Client: What is the target, and where does the binder sit on it?

Consultant: It is a bacterial protein containing an HPt domain. The site is mostly helical, with a hydrophobic stretch bordered by polar side chains and a short loop.

Client: The target sequence is: MSESNSSQNKVRVFKADKQLQQKVGTGPLDEAIVERCQDVMDRNDVDFAPLAMEFLGKLENAIKDVTAEKKSKEESVHEMTNAVMQLKANASTFHYNLIGNMANIMLSFLEGIQEIDNDAIAIVNAHHQTLKAIVLKKMSGDGGPIGKQMEDELKAACKRYFAKRTK

The starting design, an 88-residue minibinder, is: DEEEEEEEEELEEESQEKIKKLQALFERFVQSELESEEDEESSEEEEEKLLMVLLFLFRLIFGILFRGEEDEDEDEDEDEEDEEDEDR

Predicted starting complex, target first:
């Protein structure tokens, strides 16, 4: 049982085993669906960026729509929430823990707001730009101590936003 | 007694203008990182530098957004009439 997921050398070993497995795996009809899910999970470092940029694009459009007053605030919050949920769900799977943690904080924020004002837009926009940079630079992991500070800053900003409104 | 020089005007004009400028700077910074992707040497040192800049931008934006927060710089130990939330 060789467990080292070392680089490409494992591909050679796989090739020998794969001939046997390929023979077994070509039968099932459900194999294509299962294979797609497993491929996404096993290749979490490659496939995340295209998925993340898609969800970040949806988040960007929601921010633009609310700024241009093209949609109701409830519709915009729903779109933002959906996009951030997709980011969170995929980030953990692909080991982008900083993105997942930041998305989780933003989801709590979006659940708590009742309308989107300029302050909320500024928070969401800063979050969006940050995630965009992380995805574009493929910064997987949790970001270390600085990533933790970013999570704390976002969390504090969300707390202050709500504290300002419940005085 | 607090002065009611509460400057809503400071809030309306200066704060909003600074937020817009910082948002634009943030977007330009992120766009600049996109353009340097061809040179990308995604080393841990570069990742750390990027995160530091992002954190700095976070602090700038959020500091302006919530500058009415209680900065502990203003710890005034005086016998207050109101509740100064003091852990006494």
């Amino acid at each position: 049982m060789s467990e080292s997921n070392s680089s490409q050398n494992k591909v050679r070993v796989f090739k020998a085993d794969k001939q046997l497995q390929q023979k077994v795996g070509t039968g099932p009809l459900d194999e294509a669906i299962v294979e797609r899910c497993q491929d996404v999970m096993d290749r979490n470092d490659v496939d995340f960026a295209p998925l993340a940029m898609e969800f970040l694009g949806k988040l960007e459009n929601a921010i633009k729509d609310v700024t241009a007053e093209k949609k109701s605030k409830e519709e915009s919050v729903h779109e933002m929430t959906n996009a951030v949920m997709q980011l969170k769900a995929n980030a953990s799977t692909f080991h982008y823990n900083l993105i997942g943690n930041m998305a989780n904080i933003m989801l709590s924020f979006l659940e708590g707001i009742q309308e989107i004002d300029n302050d909320a837009i500024a928070i969401v926009n800063a979050h969006h730009q940050t995630l965009k940079a992380i995805v574009l630079k493929k910064m997987s992991g949790d970001g270390g101590p600085i990533g933790k500070q970013m999570e704390d800053e976002l969390k504090a900003a969300c707390k202050r936003y709500f504290a300002k409104r419940t005085k | 007694d607090e002065e009611e020089e509460e400057e809503e005007e400071e809030l309306e004009e200066e704060s909003q203008e600074k937020i817009k400028k910082l948002q634009a700077l943030f977007e330009r910074f992120v766009q600049s990182e996109l353009e340097s992707e061809e040179d990308e040497e995604s080393s841990e040192e570069e990742e750390e530098k990027l995160l530091m800049v992002l954190l700095f931008l976070f602090r700038l934006i959020f500091g302006i957004l919530f500058r009415g927060e209680e900065d502990e710089d203003e710890d005034e130990d005086e016998d207050e009439e109101d509740e100064e939330d003091e852990d006494r």

Consultant: None of these binders has been made or assayed, so every structure and outcome is a prediction. The binder's second helix lies along target I123, T130, I146 and M150, while its first passes target Q129 and K137.

Client: How does a candidate with F26Q, E47Y and F58T fare?

Consultant: The calculation is indifferent, so the start remains the working design. Binder Y47 adds a hydrogen bond to the backbone of target K137, but Q26 loses target A126, and little T58 only grazes the surface F58 covered. Gains and losses may cancel.

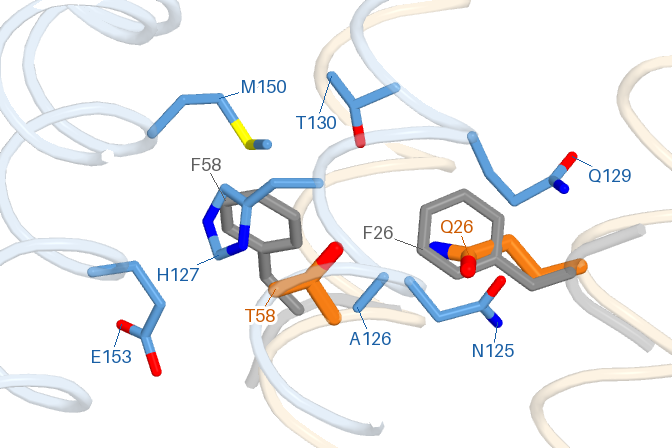
F58T and F26Q near target A126, Q129, T130 and M150, with old side chains gray, new ones orange and target residues blue. The close-ups each come from a single predicted structure, whose polar contacts are dashed; the text goes by what most predictions agree on, which may be fewer bonds.

Client: What about V30E, E33R and M52L?

Consultant: They are strongly disfavored, with no reliable binding mode predicted. Binder V30 rests against target A133, E33 forms a salt bridge with target K137, and M52 touches target I146. Burying a glutamate or facing lysine with arginine could each be costly, though neither is isolated.

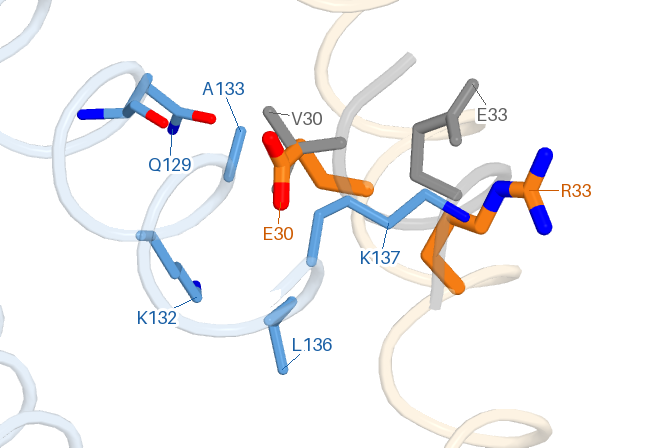
V30E and E33R beside target Q129, K132, A133 and K137.

Client: And L57Y with R67D?

Consultant: The calculation favors this pair, and it becomes the working design. Binder L57 has no stable contact, whereas the longer tyrosine lies against target Q129 and T130 and hydrogen-bonds to Q129. Loop position 67 stays off the target, so tyrosine is the likelier contributor.

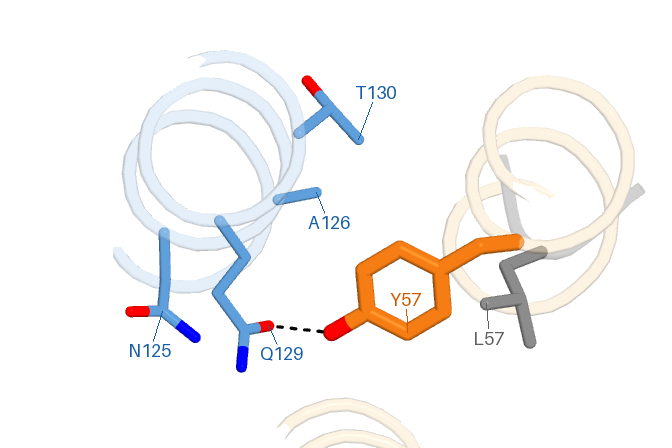
L57Y beside target N125, A126, Q129 and T130.

Client: What do E48Q, I61A and L65F do?

Consultant: They are heavily disfavored, leaving the complex too uncertain to read. In the working design, E48 touches target I146, I61 covers target A126, and L65 meets target D119, A122 and I123. Alanine might leave a gap, and phenylalanine might crowd its neighbors.

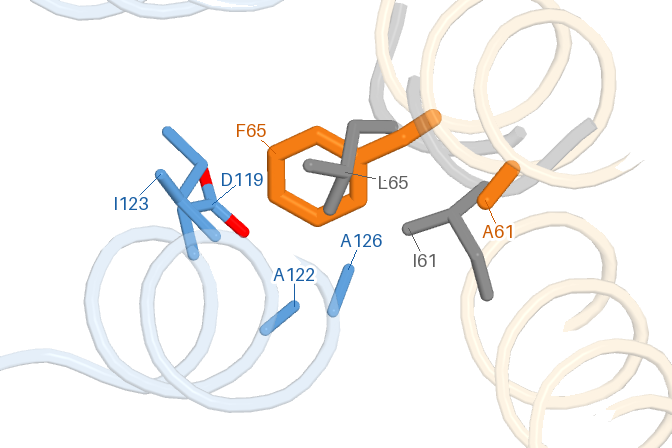
L65F and I61A near target D119, A122, I123 and A126.

Client: Suppose the binder's loop takes E69V and E72Y.

Consultant: That is neither favored nor disfavored, and is not kept. V69 retains the glutamate's contact with target K164 and adds R160, while position 72 makes no lasting contact either way.

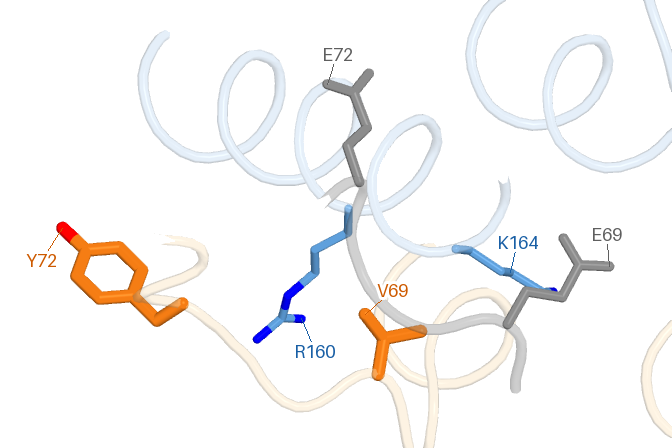
E69V and E72Y with target R160 and K164, the old binder laid onto the new pose.

Client: How about F26Q with L51F?

Consultant: This candidate is disfavored. Position 26 still touches target Q129, and F51 adds target L98, I134 and M150 to leucine's M139, G143 and I146. However, binder Y57 loses its hydrogen bond and L54 loses target I134. The ring may gain its contacts by displacing others.

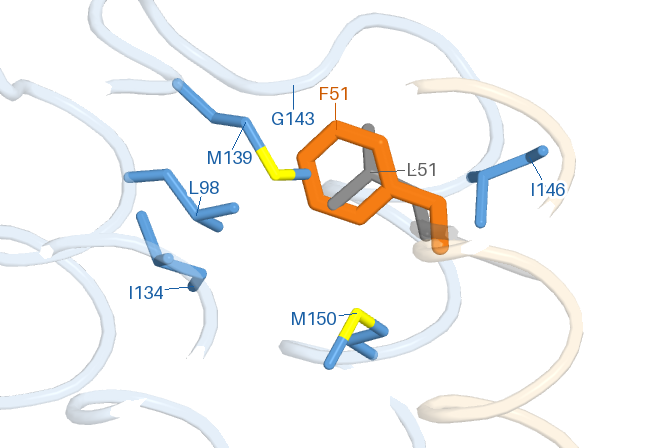
L51F among target L98, I134, M139, G143, I146 and M150.

Client: And E33Q plus M52F?

Consultant: The calculation sees little difference, so the working design stands. Q33 gives up the salt bridge but stays against target K137, and F52 touches target I146 as methionine does. That bridge appears dispensable here.

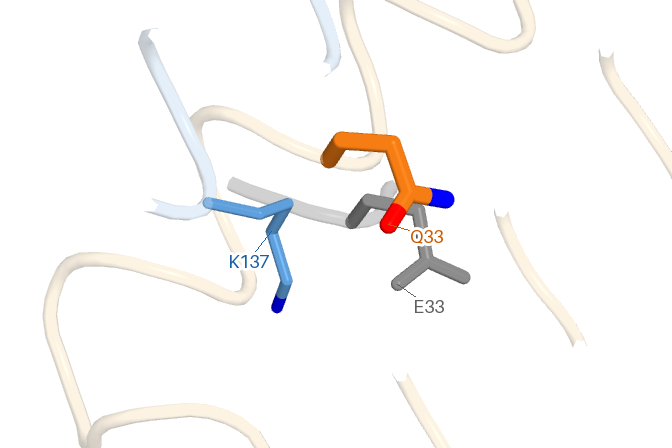
E33Q beside target K137.

Client: What happens with L54Y, F58L and R59Y?

Consultant: They are sharply disfavored, and no dependable pose emerges. Binder L54 and F58 normally share target T130 and M150, while R59 hydrogen-bonds to target Q149 and pairs with E153. Tyrosine at 59 cannot supply that charge, and at 54 it may be too bulky, but the effects cannot be separated.

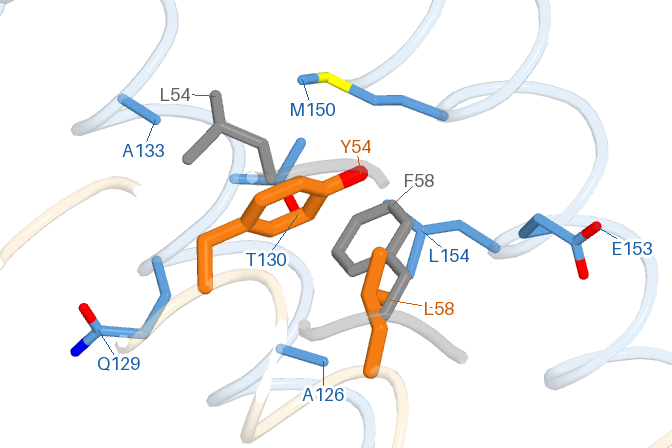
F58L and L54Y near target T130, A133, M150 and E153.

Client: What of Y57T and E72K?

Consultant: The calculation disfavors them. Short T57 loses tyrosine's packing and its hydrogen bond to target Q129, while position 72 remains out of contact. This strengthens the case for Y57: a hydroxyl seems useful only if it can reach.

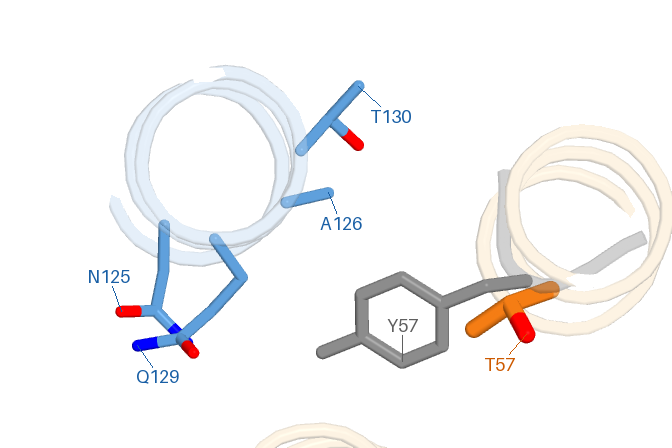
Y57T near target A126, Q129 and T130.

Client: And L34K with E47L?

Consultant: These are disfavored by a wide margin, with no trustworthy placement of the binder. L34 ordinarily meets target L136, a hydrophobic partner ill suited to lysine's charge. E47 touches target M139, which leucine could plausibly do too, so I suspect position 34, without proof.

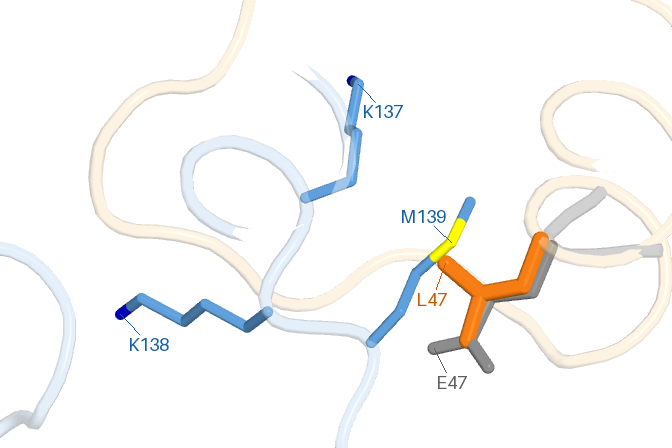
E47L beside target K137, K138 and M139.

Client: How do S15K, E47R and F58M compare?

Consultant: They are favored, and all three enter the working design. Where serine had no firm contact, binder K15 forms a salt bridge with target D119, despite nearby target K164. R47 keeps target M139 and hydrogen-bonds to the K138 backbone. Flexible M58 holds target M102, T130 and M150, trading A126, H127 and E153 for hydrophobic L154. Any of them could contribute.

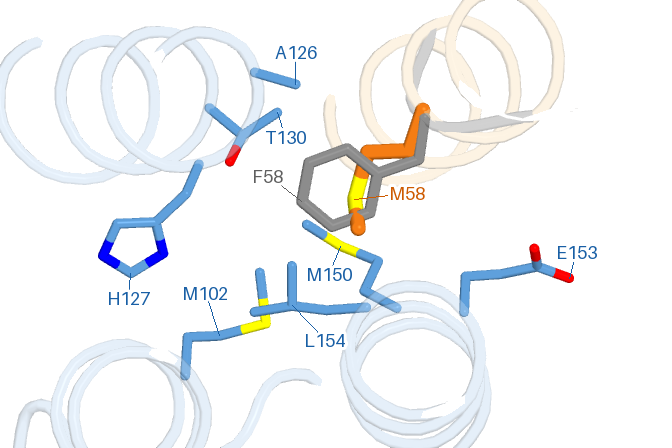
F58M among target M102, A126, H127, T130, M150, E153 and L154.

Client: What about Q16T, E48I and L54F?

Consultant: That combination is disfavored. T16 lets go of target N118, and I48 of target I146. F54 loses leucine's contacts with target I134 and M150 and meets Q129 instead, while binder Y57 loses its hydrogen bond there. The ring may fit poorly in leucine's space.

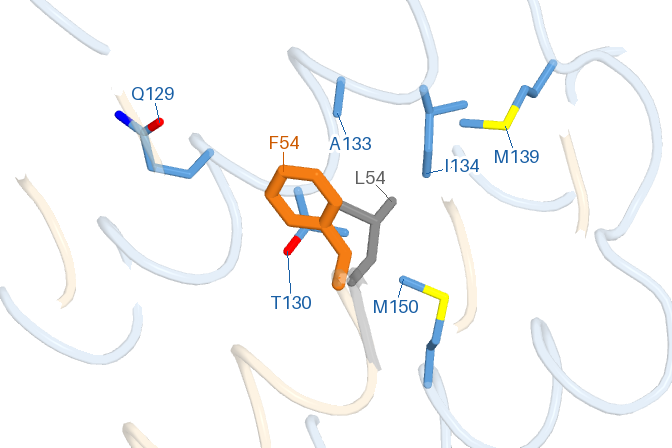
L54F near target Q129, T130, A133, I134 and M150.

Client: And S42M with L50F?

Consultant: Both are carried forward, as the calculation favors the pair. M42, in a binder loop, reaches target K137, which serine does not. F50 keeps target K137 and M139 and adds A133. Both probably help shield the hydrocarbon part of that lysine.

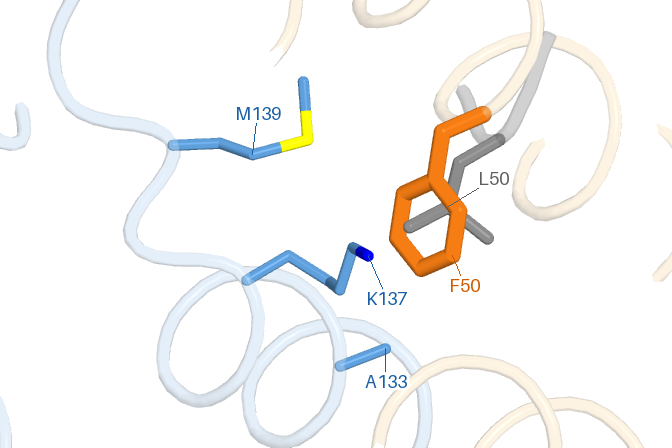
L50F beside target A133, K137 and M139.

Client: What comes of E2I, L34V and L65V?

Consultant: They are favored and join the working design. Position 2 stays away from the target, V34 still meets target L136, and V65 keeps target D119 but releases A122 and I123. Binder E69 regains a salt bridge to target K164 that was lost with the preceding candidate. These contacts do not clearly explain the gain.

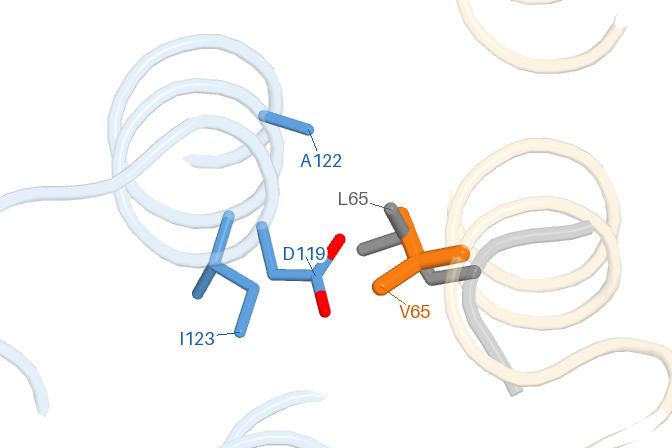
L65V beside target D119, A122 and I123.

Client: And E33S, L51Q and M52L?

Consultant: The calculation rates them about level, so they are not adopted. S33 replaces the salt bridge to target K137 with a hydrogen bond. Q51 loses target M150 but hydrogen-bonds to the G143 backbone, perhaps compensating, and L52 keeps target I146.

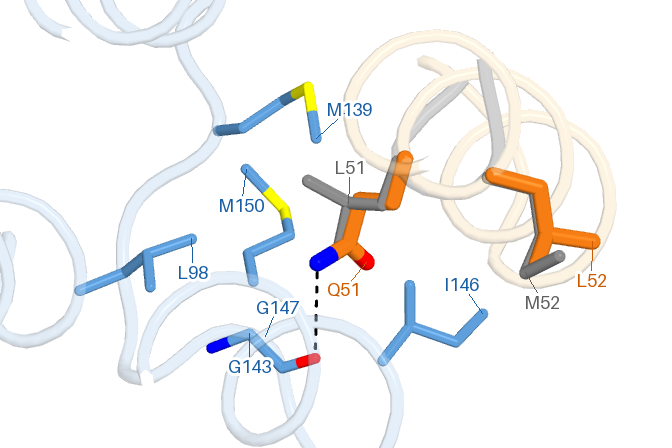
L51Q and M52L near target M139, G143, I146 and M150.

Client: Which design is best overall?

Consultant: The one carrying E2I, S15K, L34V, S42M, E47R, L50F, L57Y, F58M, L65V and R67D. It is strongly favored over the start, with a confidently predicted interface.

Its sequence is: DIEEEEEEEELEEEKQEKIKKLQALFERFVQSEVESEEDEEMSEEEREKFLMVLLFYMRLIFGIVFDGEEDEDEDEDEDEEDEEDEDR

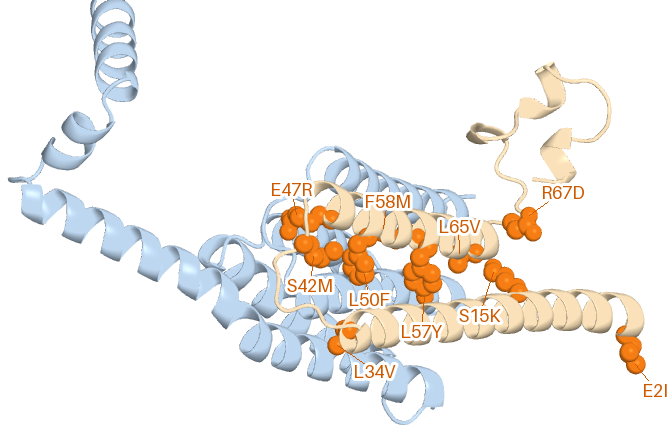
The final complex, with the target pale blue, the binder pale orange and side chains that differ from the start as orange spheres.

Client: So what does this target want from a binder?

Consultant: The predictions favor a hydrophobic face on the second helix: binder L51, L54, L55 and M58 around target M150, continued by F62 and F66 toward target A157, although those two are never varied. Around it they favor Y57 reaching target Q129, M42 and F50 against target K137, small hydrophobic side chains at 34 and 65, and polar partners at the rim: K15 for target D119, R47 for the loop backbone and R59 for target E153. Positions 33 and 52 tolerate several substitutions.

Since mutations come in groups, the cautions are inferences. The predictions argue against shortening Y57, aromatic rings at 51, 54 or 65, charges at 30 or 34, and a positive side chain at 33 facing target K137.